# Mutations in a minibinder against PdeM

The target is the ligase-associated DNA damage response endonuclease PdeM from Bacteroidota.

Target sequence: MTIITKDITVRHTIFTLTNQRALYWKEHETLVVSDLHIGKTAHFRKAGIAIPSAVLDSDLHRLQTLIDHFVVRHILIVGDLFHAENNTDIDQFQRFMQANSSVSFELIKGNHDRFKDAFYQTMNIAVFKTHKDIDEVRFVHDEQHCDADMFCISGHTHPGVTIKGRGKVFIKLPCFEVSEQRLILPAFSEFTGLNTKRTVDYAVCYGFTAKSLFAL

Starting binder sequence: QFLDLEDPAILEELFKIYLRKKYPEYRGENSDERIKKAFASFDSDDREGLLNLIMQDPNFEEYVEALRKLQ

A model of the two together, with the target as the first chain:
């Protein structure tokens, strides 16, 4: 796995975009991800299809590689950490966090993050109900909690772009959607749908593959 | 001519190719009916996630080539 990066500057803040569906904020030693959807693939296991464990293993391997690559003191999860009730995938994520005990984990709750606060406390996850502000940047899951006076980083919409792939197919790639007011994170999980409609017409989409990162 | 991989019938065939290539247990004669039954239980979010997973696979072009031979 190769980590490709691009630094962008927004309102005097430098963010590092990655081709691994994560943003790194060096000044705060913080890795920012959204939409992990732990447990989303559980019904494939009920249908007798063995894919789901390989997906979670791959996502956690990517996250571990990012932790090992950057100086990471904090991981900020911008919503939808868990997809509903699932005990086996949650246990695997808990073991992942225990193996990275020097990293603090923080969650801004999304629509699917419905456990009681005591549950998150037991897992050593600090929880924010609607937003977290760091410097002049507001982190939210959904744009409804953005503040017009602050630069806003959100998730939820799973942004993507359509490109022409080899073999005469159209493919969707994940992207960061960036404008003067907002940055929308791609979903961290590779097992997600992609929304190719831009939130604003003038936004720049930073699309990426395993080997490239490019602006559109 | 471009393939519409979001067409459920085309995606089901792509899913069969993917499973047979990656997992030996899906290469048997009864596997197609089992895969079809599982695929029928998927909603649109499941199908989108599945397609994006297959597109990220290093062998994606091989799967598309195999799919074209069936069309």
């Amino acid at each position: 796995m190769t980590i490709i990066t691009k630094d962008i500057t927004v309102r005097h803040t430098i963010f590092t975009l990655t081709n691994q569906r994560a943003l790194y904020w060096k000044e705060h030693e913080t890795l920012v991800v959204s939409d992990l959807h732990i447990g989303k693939t559980a019904h494939f296991r009920k249908a007798g299809i063995a894919i789901p464990s390989a997906v979670l293993d791959s996502d956690l391997h990517r996250l571990q590689t990012l932790i090992d690559h950057f100086v990471v003191r904090h991981i900020l999860i911008v919503g939808d950490l868990f997809h509903a009730e699932n005990n086996t995938d949650i246990d695997q994520f808990q073991r992942f966090m225990q193996a990275n005990s020097s990293v603090s984990f923080e969650l801004i709750k999304g629509n699917h993050d419905r456990f009681k606060d005591a549950f998150y406390q037991t897992m050593n996850i600090a929880v924010f109900k609607t937003h977290k502000d760091i410097d002049e940047v507001r982190f939210v899951h959904d744009e409804q909690h953005c503040d017009a006076d602050m630069f806003c980083i959100s998730g939820h919409t799973h942004p993507g772009v359509t490109i022409k792939g080899r073999g005469k197919v159209f493919i969707k790639l994940p992207c960061f959607e960036v404008s003067e007011q907002r940055l929308i994170l791609p979903a961290f999980s590779e097992f997600t749908g992609l929304n190719t409609k831009r939130t604003v017409d003038y936004a720049v989409c930073y699309g990426f593959t395993a080997k490239s990162l490019f602006a559109l | 001519q471009f393939l519409d991989l979001e067409d459920p019938a085309i995606l089901e065939e792509l899913f069969k190719i993917y499973l047979r290539k990656k997992y030996p247990e899906y290469r048997g004669e009864n596997s197609d009916e089992r895969i079809k039954k599982a695929f029928a239980s998927f909603d649109s979010d499941d199908r989108e996630g599945l397609l994006n997973l297959i597109m990220q696979d290093p062998n994606f072009e091989e799967y598309v080539e195999a799919l074209r031979k069936l069309q």

All structures and binding effects described here are predicted by computation, and none has been measured in a laboratory.

## The target's V169 strand and I51 loop

The predicted verdict on E25Q/F60I is reduced binding relative to the starting design, which serves as the initial reference. In that design, binder F60 in helix 4 rests against target V169 and I171, while binder E25 lies in a loop without a lasting target contact. The candidate cannot be placed on the target with confidence. A β-branched isoleucine may fit this hydrophobic strand less well than phenylalanine, but its effect cannot be separated from that of E25Q. Neither mutation is kept.

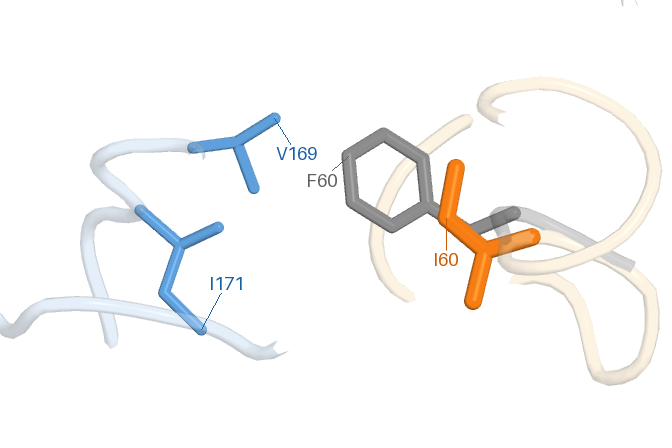
F60I beside target V169 and I171, with the old side chain in gray, the new one in orange and target residues in blue. Each close-up shows one of several predicted models, with close polar atoms joined by dashes; a bond that most other predictions lack is treated as absent in the text.

From what the model says, L50N likely diminishes binding by a large margin. Binder L50, in helix 3, only grazes target I51 and F191, yet asparagine at this position leaves no reliable bound structure. Such light contacts do not account for the size of the loss. The leucine may help hold the binder's own helices together, a role poorly suited to a polar amide. L50 stays.

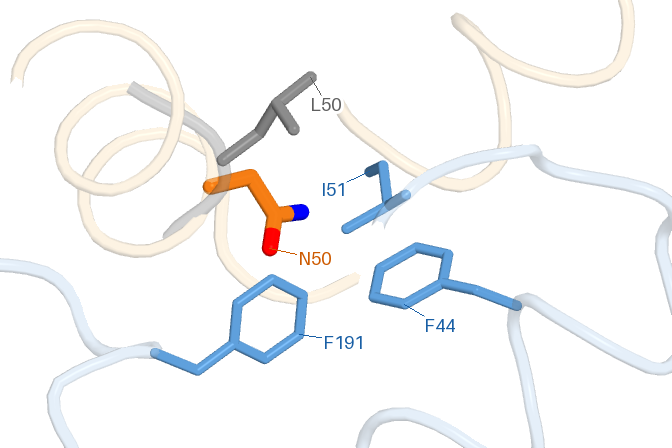
L50N with target F44, I51 and F191.

Against the reference, F2Y/E61D is predicted to bind more strongly. In the binder's N-terminal loop, Y2 lies along target K168, V169 and F170 as F2 does, but gives up the contact with K164. In helix 4, the shorter D61 still touches target R166, although the salt bridge made by E61 is absent in this structure. Both mutations are conservative, and the contacts offer no clear reason for the gain. The pair is carried forward as the new reference.

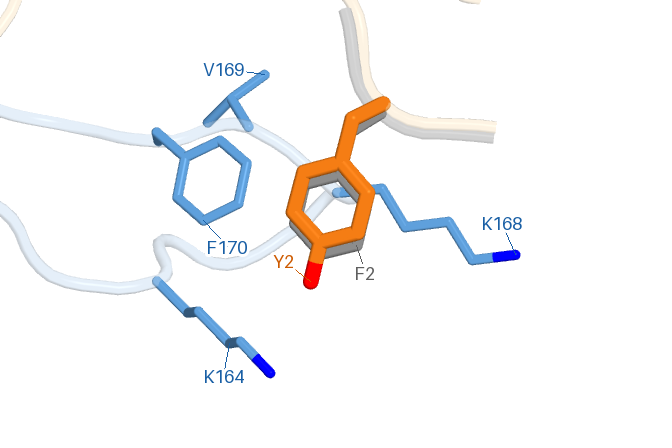
F2Y with target K164, K168, V169 and F170.

The computed verdict on L19Q is reduced binding. Binder L19, in helix 1, sits against target I51, whereas glutamine only brushes target I49 and I51. Binder Y26 also loses its contact with target I49 and its hydrogen bond to the A50 backbone, and binder V64 leaves target V169. New contacts from binder F15 to target I49 and from binder Y26 to target A50 apparently do not compensate. This nonpolar target loop probably prefers a nonpolar partner, and L19 is retained.

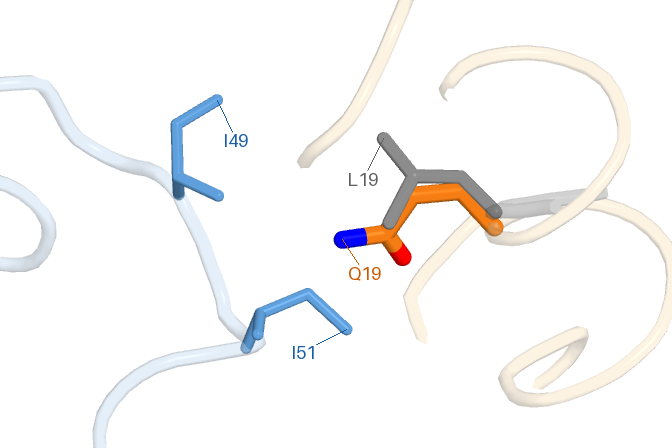
L19Q with target I49 and I51.

## Binder helix 3 against target H43 and the F191 loop

According to the model, G49L/D61G likely diminishes binding. In the reference, binder G49 in helix 3 just skims the target loop from E190 to G193, and binder D61 touches target R166. The candidate has no dependable bound arrangement. Leucine may crowd the loop, while glycine removes the side chain facing R166 and may loosen helix 4. Either could be responsible, and both are dropped.

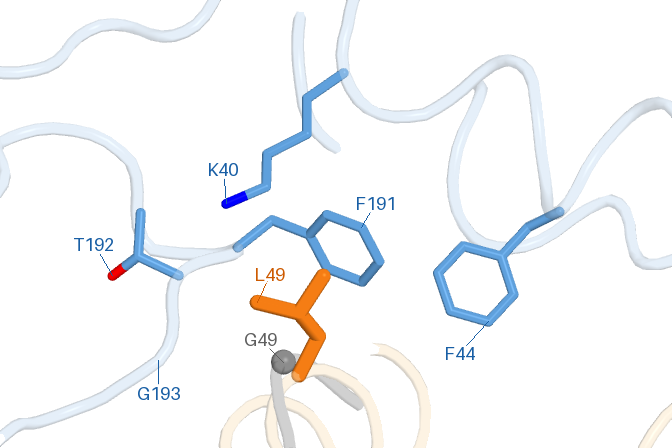
G49L with target K40, F44, F191, T192 and G193.

Compared with the reference, D46I gives stronger predicted binding. Binder D46, in helix 3, hydrogen-bonds to target H43 and lies against H43 and F44. Isoleucine gives up the hydrogen bond and settles against target H43 and F191. Elsewhere, binder D45 gains a salt bridge with target K40, and binder Y23 and A38 reach target P52 and A47, respectively, while binder F15 and Y18 lose target I51. A plausible reading is that this aromatic patch accepts a hydrocarbon more readily than a carboxylate, which is costly to remove from water. D46I joins the reference.

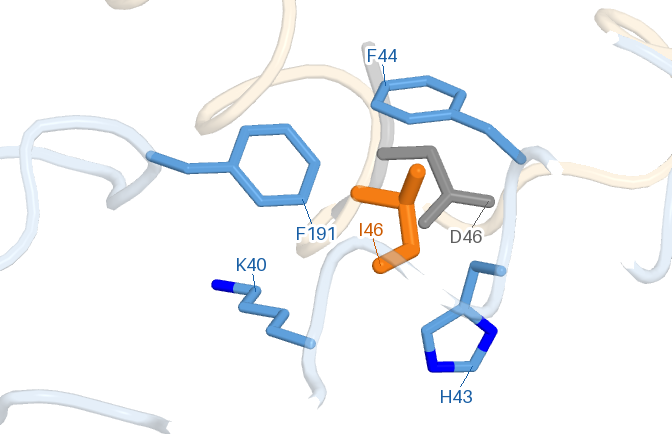
D46I with target K40, H43, F44 and F191.

The modelled verdict on I46H/F60L is essentially unchanged binding. Binder H46 keeps the contacts with target H43 and F191, while binder L60 holds target I171 but no longer reaches V169. Binder S41 gains hydrogen bonding to target H43, and the contacts of binder Y23 and A38 with target P52 and A47 disappear. Both replacements may be tolerated, or a gain at one position may offset a loss at the other. The reference keeps I46 and F60.

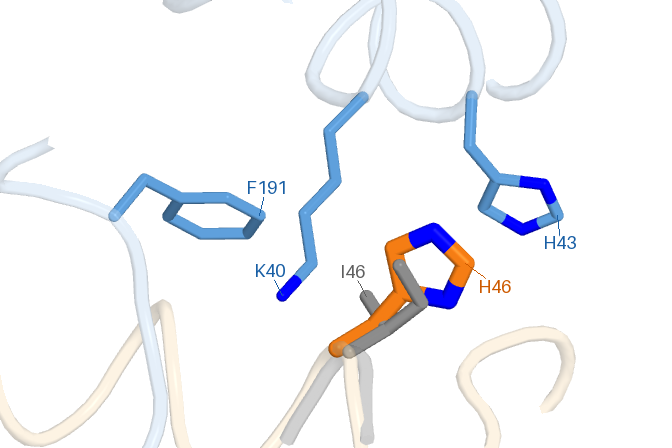
I46H with target K40, H43 and F191.

The model indicates that G49S likely enhances binding. Where glycine hardly meets the target, binder S49 hydrogen-bonds to target K40 and the G193 backbone and fits against F191 and T192. Its neighbor in the binder, E48, adds a hydrogen bond to the backbone of target L194. Serine seems small enough for this close approach while offering a hydroxyl to the polar groups around it. G49S is carried forward.

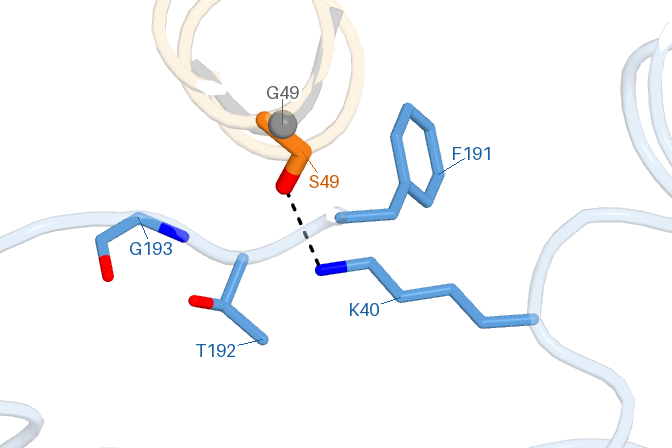
G49S with target K40, F191, T192 and G193.

## The target segment from G167 to K172

Set against the reference, L5I is about equivalent in predicted binding. Either side chain at this binder loop position rests on target V169, and the candidate adds a contact between binder M55 and target K172. The site appears to accept both aliphatic shapes. With no clear advantage to the mutation, L5 remains.

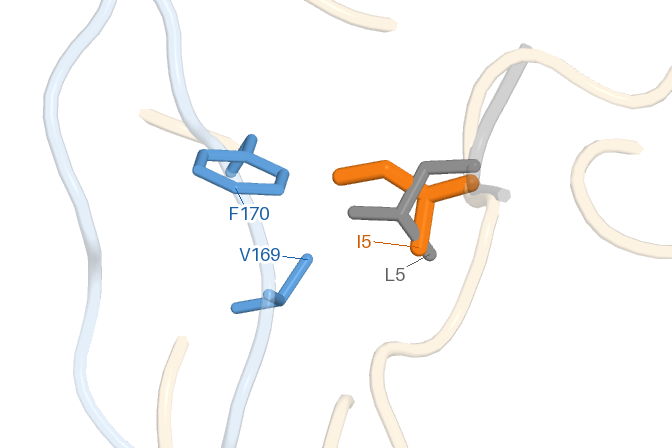
L5I with target V169 and F170.

For D45E/M55V, the predicted verdict is improved binding. Both positions are in binder helix 3, and both keep their partners: E45 forms the salt bridge with target K40, and binder V55 lies against target I171. Binder V64 shifts from target V169 to G167, and binder L3 also loses its contact with V169. The longer acid may reach the lysine more comfortably, or valine may lose less freedom on binding than flexible methionine, but the contacts do not settle the cause. Both mutations enter the reference.

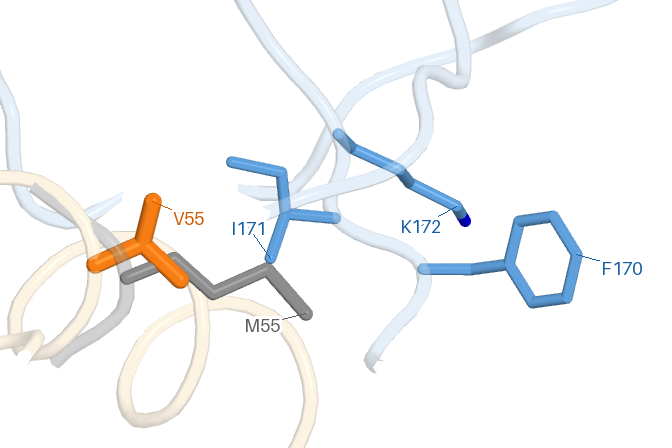
M55V with target F170, I171 and K172.

From what the model says, R68D likely has little or no effect on binding. Binder R68, in helix 4, hydrogen-bonds to the backbone of target G167 and K168, whereas aspartate makes no persistent contact. These bonds near the binder's C-terminus may be exposed to competing water and so contribute little, which would explain why even a charge reversal is tolerated. The mutation is not adopted.

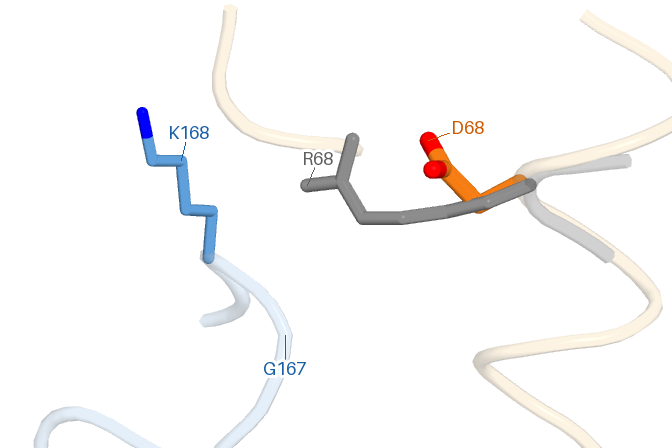
R68D with target G167 and K168.

## The target loop from F191 to L194

Relative to the reference, I46L/N52L is predicted to bind far more weakly. Before mutation, binder I46 contacts target H43 and F191, and binder N52, also in helix 3, hydrogen-bonds to the target T192 backbone and lies against L194. Afterward, no trustworthy complex emerges. Loss of the asparagine's hydrogen bond is a reasonable suspect, since a leucine side chain cannot replace it and I46L is the milder chemical change. Neither mutation is tested alone, however, and both are discarded.

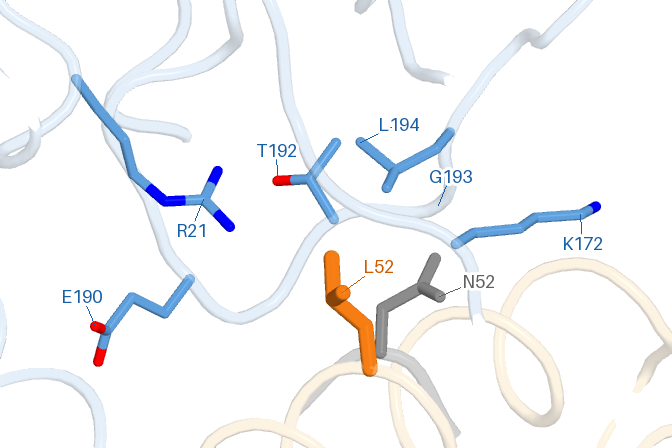
N52L with target R21, K172, E190, T192, G193 and L194.

The computed verdict on S49Y is greatly reduced binding. Binder Y49 touches target K40, F191, T192 and G193, but makes neither of the serine's hydrogen bonds. Other parts of helix 3 also let go: binder I46 loses target F191, binder E48 loses its bond to the target L194 backbone, and binder L53 loses target V55. The ring probably holds the helix away from the target and carries its hydroxyl too far out to stand in for serine's. S49 stays.

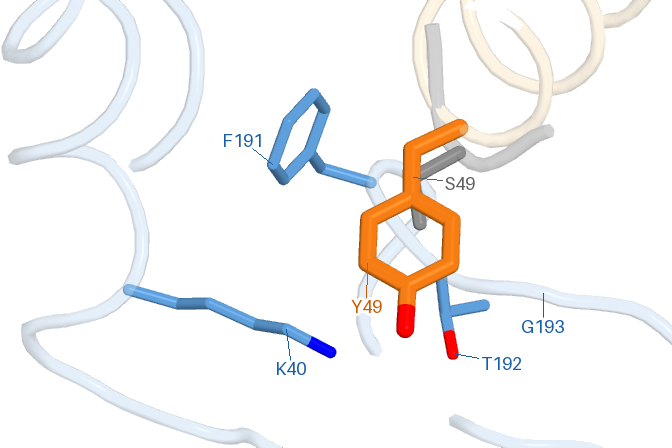
S49Y with target K40, F191, T192 and G193.

By the model's account, S49L/V64L likely diminishes binding. Binder L49 still meets target F191 and T192 but cannot hydrogen-bond through its side chain to K40 or G193, and binder L64 contacts target V169 in place of G167. Binder I46 moves from target F191 to F44, and contacts around the target's I51 loop rearrange. V64L may contribute, but the result agrees with the other candidates carrying a bulky residue at binder position 49. Neither mutation is kept.

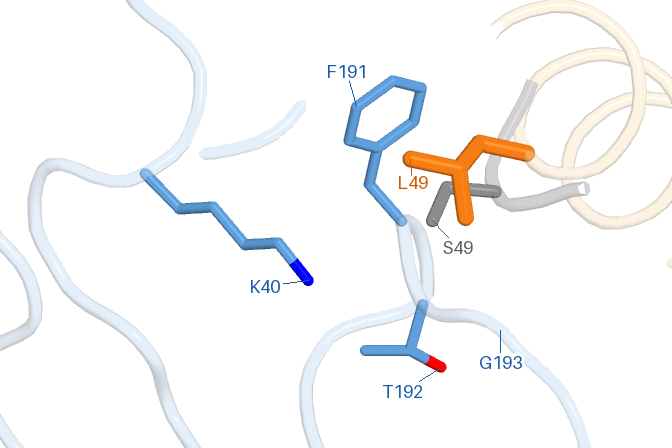
S49L with target K40, F191, T192 and G193.

## The binder's N-terminal loop and helix 2

Y2F/S41T and the reference are roughly equivalent in modelled binding. Binder F2 regains target K164 and keeps K168, V169 and F170. In helix 2, binder S41 only grazes target A47, and T41 is similarly light on H43 and A47. Binder F42 trades target A47 for H43, and binder V64 loses target G167. The result suggests that the tyrosine hydroxyl matters little in this background, although S41T could mask an effect. The reference is unchanged.

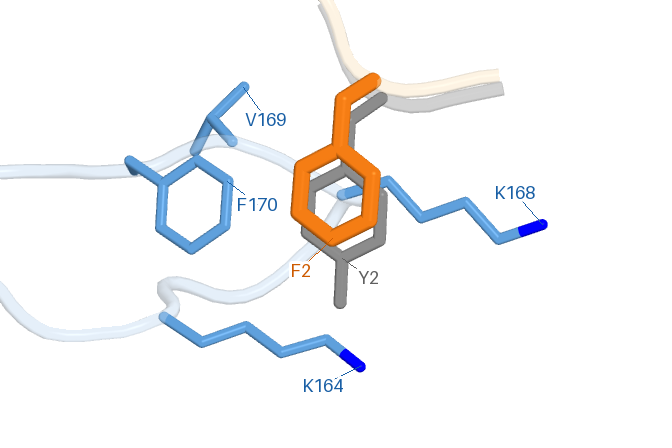
Y2F with target K164, K168, V169 and F170.

## The whole interface

The best design carries F2Y/D45E/D46I/G49S/M55V/E61D. It is predicted to bind far better than the starting design, and its interface is modelled with confidence.

Final binder sequence: QYLDLEDPAILEELFKIYLRKKYPEYRGENSDERIKKAFASFDSEIRESLLNLIVQDPNFDEYVEALRKLQ

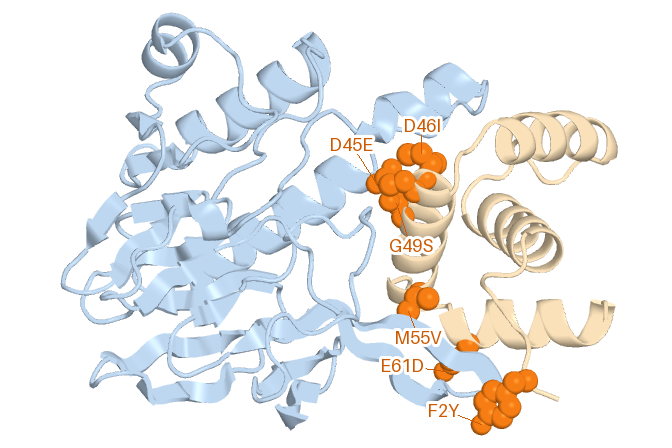
The final complex, with the target in pale blue, the binder in pale orange and the side chains that differ from the start as orange spheres.

The predictions favor a binder whose helix 3 lies close against target K40, H43 and the loop from E190 to L194. The clearest evidence comes from single mutations. At binder position 46, isoleucine is preferred to aspartate beside target H43 and F191, and histidine may be tolerated. At position 49, the favored residue is serine, which is small and hydrogen-bonds to target K40 and the G193 backbone. Leucine is preferred to a polar amide at binder positions 19 and 50, which meet target I51 and F44, respectively, in the final complex.

Paired mutations give less certain support for an acid at binder position 45 facing target K40, an asparagine at 52 bonding to the target T192 backbone, and nonpolar residues at 55 and 60 over target I171. The same holds for an aromatic ring at binder position 2 along target K168 to F170, and for an acid at 61, where aspartate does form a salt bridge with target R166 in the final structure. Binder positions 5 and 68 tolerate the replacements tried. The predictions argue most strongly against bulk at binder position 49 and against polar amides in place of the leucines at 50 and, to a lesser degree, 19.